# Mutating a nanobody against holo-[acyl-carrier-protein] synthase

The target is holo-[acyl-carrier-protein] synthase from a bacterium of the PVC group.

Target sequence: MIYGIGTDIIEVARIRSMLERHGERARNRLLTEAEQAESEKFSDPAPHIAGRFAAKEAVLKALGTGLIGAMTWHDIEIQTDPHGRPTVTLSGEVAAEAEKRNIARIHLSISHTAEYATAQAVAEISAKTPPHKASGDEPGGTGNSINK

Starting nanobody: QVQLVESGGGVVQTGDSLMLSCTVSGHTFSDYLAGWFRQTPRKQREFVAAIENGGALLIYGNSVKGRFTVSRDNAKNMVYLRMNSLKPEDTAVYFCAVGEAQEGLFMKPEKYKYWGQGTQVTVSS

This is the structural model for those sequences.
């Protein structure tokens, strides 16, 4: 079952300006060490970094929260699997909020042009919630909400 | 019917790296979420890391964030935990566990249906 959907769009020029003004400081605030290492593979990292930031914003929106309390941008790490699909790593307060919401999956898509980066996130919950009856609820999670 | 066997534990020094492996036998491993937990004497079992069945969502406990990496190979029915920058506080019995992917609740040990026997990791100074 879908819990929430998040979308974000960011001007690449805004990210480029931030990197030019405060390069290492901006990267350290927004990106994990692993994300920074990945971005360094590009001769122009701004579109890639804009995509990562849009993805983190989209994930927060899909969870129905903002960057609040003790949450940091490092609580959300975006990487790419060997097949080119984005992966989402949660830790800290963001992981705790996802746990409270019974989030079972997060789907993520990232795209950019020279001018804009965008990301969409879909958070799924288990359809299997604690039952108000012992056996009445359908199994939750990805792809099974329609079977019962 | 599902059996889990951990390997790769041992005695290492502070700052060392170690990789744990977990072989999952039985039915379709790709339908399970997988997690790592650890336990010391006199403490409750602590969540370490989890990875959903498709590999697209990963979750780490605060004490291991940035040092440990969980991964899976569904073709080989394997779950891995790479542990870097090990500290004496990481000394524990490490358990691999799997649960139904639709459950969510990655950090709660009671939601994992099948457990391994555990492998000891000892980090000396």

Residues are numbered sequentially along each chain, without an antibody numbering scheme. Every structure and effect described here comes from computational prediction rather than measurement.

The starting design lies against a target strand, with binder Ala56, Leu58 and Tyr60 pairing backbone to backbone with target Val88 and Leu90. Binder Leu57 nestles among target Val88, Leu90, Arg105 and Ile106, while its CDR2 neighbours Glu52 and Asn53 engage that same arginine. In the binder's framework, Asn62 reaches target Gly92, and Lys65 forms a salt bridge with target Asp75. CDR3 residues Leu105, Phe106 and Met107 gather around Glu99 on a target helix. Each round modifies the working design, meaning the best one so far.

1. This round tries Glu52→Gln in CDR2, and predicted binding drops sharply. The glutamate forms a salt bridge with target Arg105, whereas the glutamine variant cannot be placed reliably on the target. Since glutamine is similar in size but neutral, the lost charge is the likely cause. Glu52 stays.

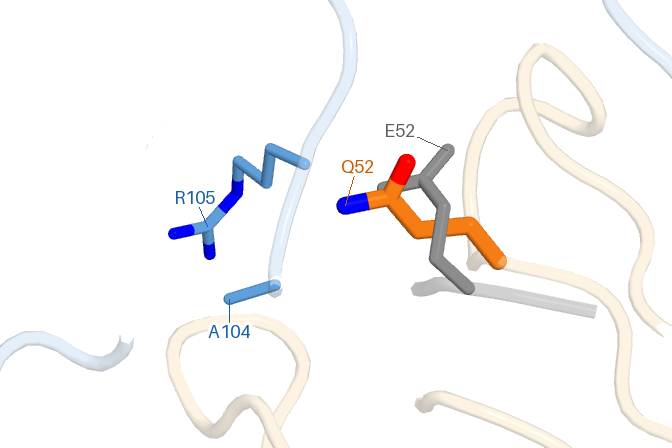
Glu52→Gln beside target Ala104 and Arg105, with the old side chain in gray, the new one in orange and target residues in blue. Dashes in these pictures mark polar contacts in a single prediction; the text follows the consensus of the predictions, so the two can differ.

2. According to the prediction, the Asn53→Phe variant binds far worse than the working design. Asparagine hydrogen-bonds to target Arg105, while phenylalanine finds no lasting partner. The binder also loses its Glu52 salt bridge and the packing of Leu105 against target Glu99 and Asn102, suggesting that the rigid ring disturbs more than its own site. The mutation is discarded.

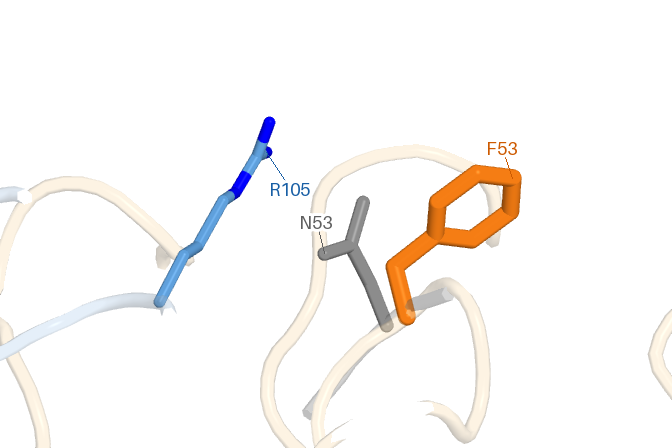
Asn53→Phe beside target Arg105.

3. The binder is modified through Asn53→Arg in CDR2 and Ala101→Lys in CDR3, and its computed affinity holds about steady. Arg53 trades a hydrogen bond for a like charge near target Arg105, and Lys101 gives up alanine's faint contact with target Ala104 and Arg105. The binder shifts, losing some CDR3 contacts with target Glu99 and Asn102 but gaining a backbone hydrogen bond from its Leu105 to target Ile103. Gains and losses may cancel, though the mutations cannot be judged separately. Neither is kept.

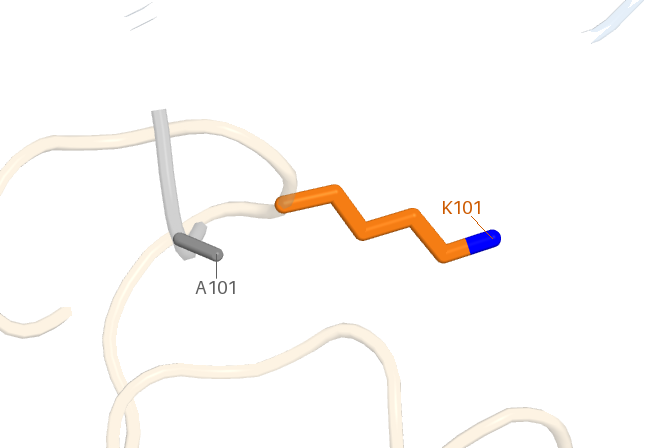
Ala101→Lys, with the old binder laid onto the new pose and no target residue close enough to draw.

4. With Gly54→Val present, the binder's hold is expected to loosen. The backbone of this CDR2 glycine hydrogen-bonds to target Arg85. With valine that bond disappears, the pose moves, and binder Leu105 leaves target Glu99. A branched side chain may not suit the loop's shape here, and glycine remains.

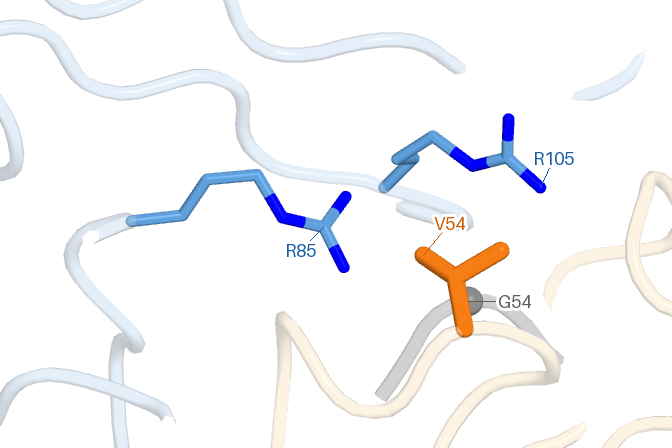
Gly54→Val with target Arg85 and Arg105.

5. Next comes Glu52→Asp, and modelled binding drops. Aspartate keeps the charge but only grazes target Ala104 and Arg105, without the salt bridge. Read alongside round 1, this suggests that the position needs reach as well as charge. Glutamate is retained.

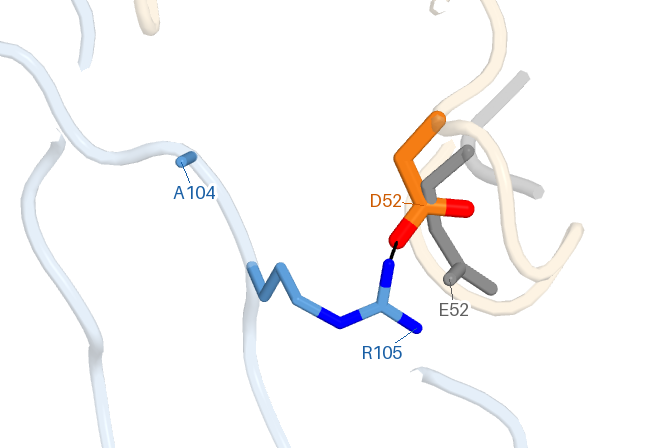
Glu52→Asp with target Ala104 and Arg105.

6. The prediction has the Glu100→Pro variant binding better than the working design. This CDR3 glutamate only brushes target Lys128, and proline makes no persistent contact, so contacts do not explain the gain. Proline restricts the backbone and might steady the loop in a useful shape. Pro100 is carried forward.

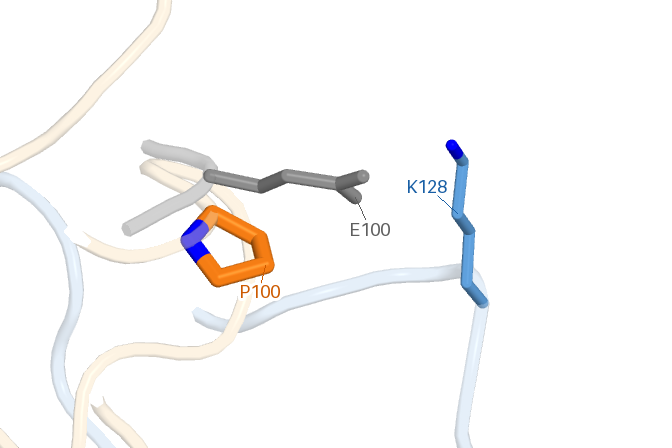
Glu100→Pro with target Lys128.

7. Gly55→Ser in CDR2 and Glu103→Asp in CDR3 enter together, and predicted affinity falls steeply. Beforehand, Gly55 lightly touches target Thr87, and Glu103 skims target Asn102 and Ser126. Afterwards, no dependable pose emerges. Those faint contacts do not account for the loss, and neither mutation can be blamed alone. Both are dropped.

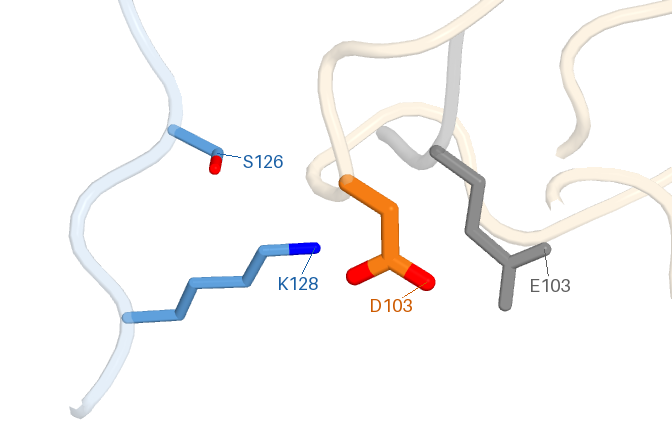
Glu103→Asp with target Ser126 and Lys128.

8. With Met107→Phe in CDR3, the binder's modelled hold loosens greatly. Methionine rests against target Glu99 and hydrogen-bonds to it through its own backbone, but the variant's placement is uncertain. The loop as it stands may accommodate a flexible chain more easily than a rigid ring. The working design is unchanged.

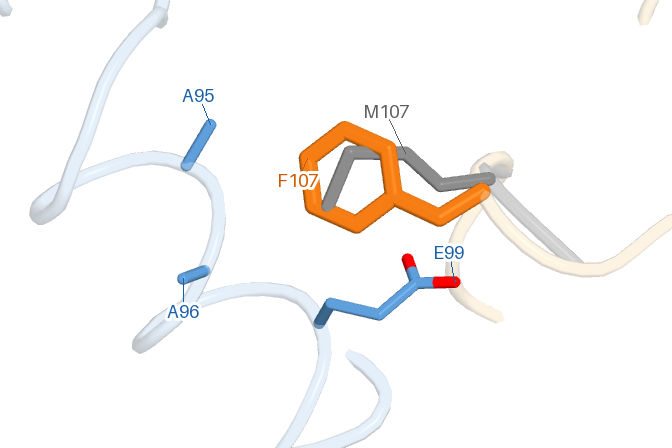
Met107→Phe laid onto the earlier design's pose, with target Ala95, Ala96 and Glu99.

9. Gly55→Pro is tried, and computed binding drops sharply. Glycine hardly touches target Thr87, yet the proline variant has no convincing docked position. Position 55 immediately precedes the binder's strand-pairing segment and plausibly needs backbone angles that proline cannot adopt. Gly55 stays.

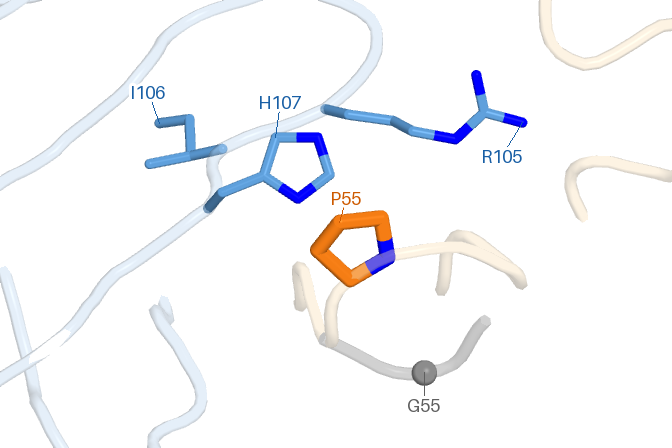
Gly55→Pro laid onto the earlier design's pose, with target Arg105, Ile106 and His107.

10. According to the prediction, Gln102→Gly binds better than the working design. This CDR3 glutamine already uses its backbone to hydrogen-bond with target Ser126, and with glycine the bond runs backbone to backbone. Elsewhere, binder Ile59 gains packing against target Leu90, while binder Glu52 loses packing against target Arg105. Glycine's flexibility may let the loop settle more comfortably, and it joins the working design.

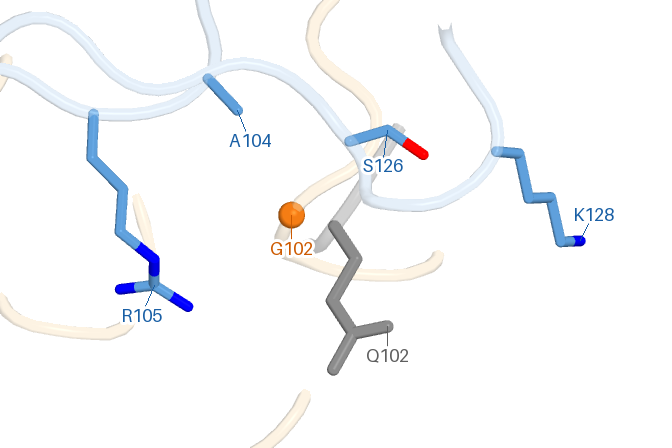
Gln102→Gly with target Ala104, Arg105, Ser126 and Lys128.

11. Met107→Phe now modifies the design carrying Gly102, and predicted affinity falls steeply. Like methionine, the ring lies against target Ala95 and Glu99. However, binder residues 106 and 107 both lose their backbone hydrogen bonds to that glutamate, which probably outweighs a new bond from binder Gly102 to target Ser126. The mutation is not kept.

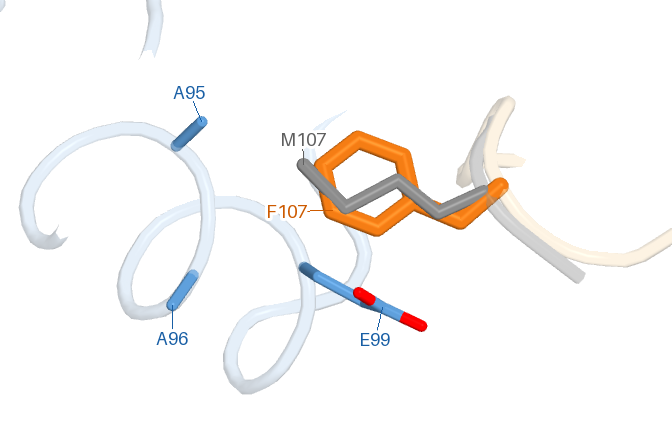
Met107→Phe with target Ala95, Ala96 and Glu99.

12. With Glu103→Arg in place, the hold is predicted to loosen. Both residues only skim target Ala104 and Ser126, and arginine loses a faint contact with target Asn102. Meanwhile, binder Leu105 switches its packing from target Asn102 to Glu99. Reversing the charge near target Lys128 may be unfavorable, although the contacts do not settle this. Glu103 remains.

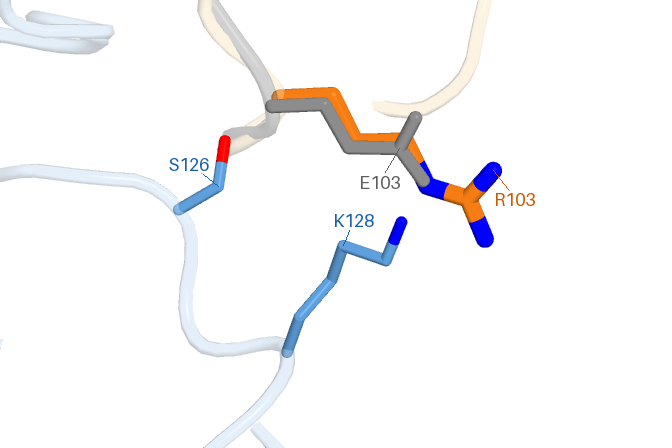
Glu103→Arg with target Ser126 and Lys128.

13. This round tries Leu57→Ile in CDR2, and modelled binding drops sharply. Leucine fits among target Val88, Leu90, Arg105 and Ile106, while the isoleucine variant yields no trustworthy pose. Isoleucine is also hydrophobic but branches closer to the backbone, so this patch appears to select for shape. Leucine is retained.

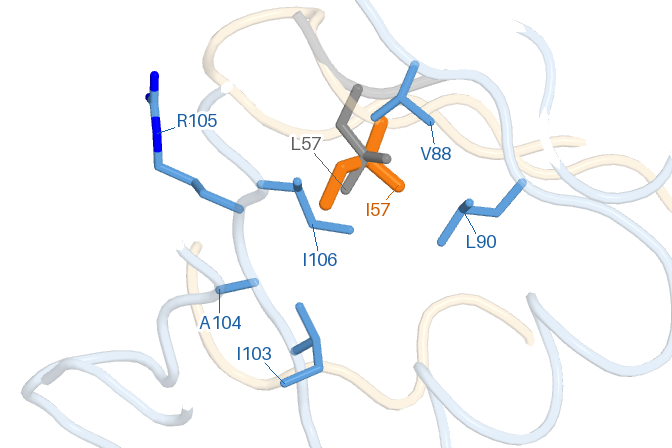
Leu57→Ile with target Val88, Leu90, Ile103, Ala104, Arg105 and Ile106.

14. The variant combining Leu105→Gly and Met107→Phe is predicted to bind better than the working design. Gly105 gives up leucine's packing against target Asn102 and only brushes target Glu99. Phe107 rests against target Ala95 and Glu99, this time preserving its backbone hydrogen bond to the glutamate. Only Gly105 separates this variant from that of round 11, so glycine seems to give the loop room or freedom to accept the ring. Both mutations are carried forward.

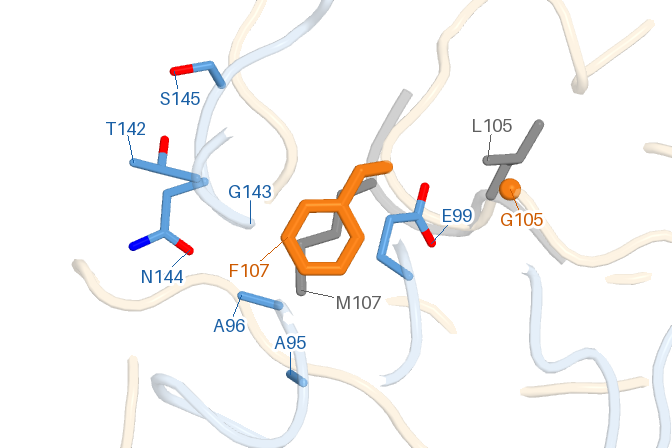
Leu105→Gly and Met107→Phe with target Ala95, Ala96, Glu99, Thr142, Gly143, Asn144 and Ser145.

15. The binder is changed through Leu33→Asp in CDR1, and its computed affinity rises. Neither residue holds a contact with the target. Elsewhere, binder Ile59 and Lys65 stop packing against target Leu90 and His74, respectively, and binder Glu103 loses a salt bridge to target Lys128. The contacts leave the improvement unexplained. Asp33 is kept.

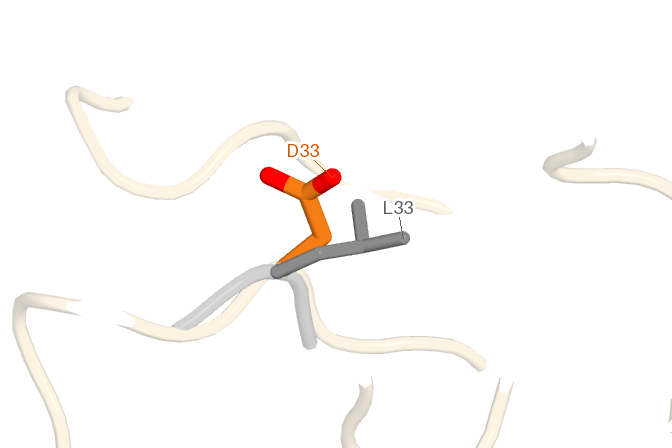
Leu33→Asp, with no target residue close enough to draw.

16. With the reversion Phe107→Met, the expected hold stays about the same. Either residue lies against target Ala95 and Glu99 and makes the backbone hydrogen bond to the glutamate. The ring thus seems to add little here, pointing to Gly105 as the likelier source of the gain in round 14. The working design keeps Phe107.

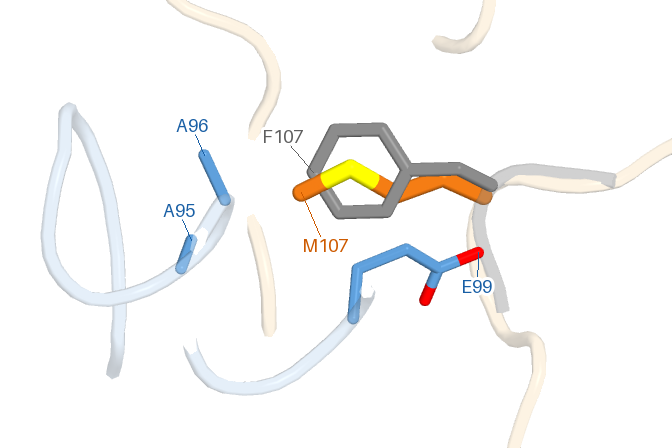
Phe107→Met with target Ala95, Ala96 and Glu99.

The best design overall comes from round 15 and carries Leu33→Asp, Glu100→Pro, Gln102→Gly, Leu105→Gly and Met107→Phe. It is predicted to bind far better than the starting design, with a confidently modelled interface.

Final sequence: QVQLVESGGGVVQTGDSLMLSCTVSGHTFSDYDAGWFRQTPRKQREFVAAIENGGALLIYGNSVKGRFTVSRDNAKNMVYLRMNSLKPEDTAVYFCAVGPAGEGGFFKPEKYKYWGQGTQVTVSS

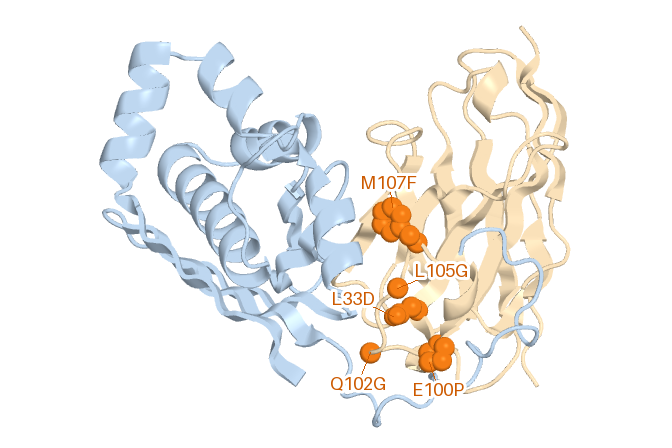
The whole final complex, with the target in pale blue, the binder in pale orange and side chains that differ from the start as orange spheres.

Against this target, the predictions favor a binder whose residues 56, 58 and 60 pair with the backbone of target Val88 and Leu90. Beside that pairing, they favor leucine at binder position 57 for the hydrophobic patch and glutamate at 52 to reach target Arg105. Binder Asn53 also bonds to that arginine, though round 3 suggests its bond is dispensable. Binder Asn62, Lys65 and Phe106 contact the target in both the starting and final designs, but their side chains are untested.

In CDR3, the predictions favor proline at 100 and glycines at 102 and 105, probably for loop shape, along with backbone hydrogen bonds from 106 and 107 to target Glu99. Position 107 takes methionine or phenylalanine against the target helix, the latter only alongside Gly105 in these rounds. Aspartate at binder position 33 is favored for reasons that remain unclear.

The binder changes to avoid, as modelled, are neutralizing or shortening Glu52, moving the branch of Leu57, and placing phenylalanine at 53, valine at 54, proline at 55 or arginine at 103.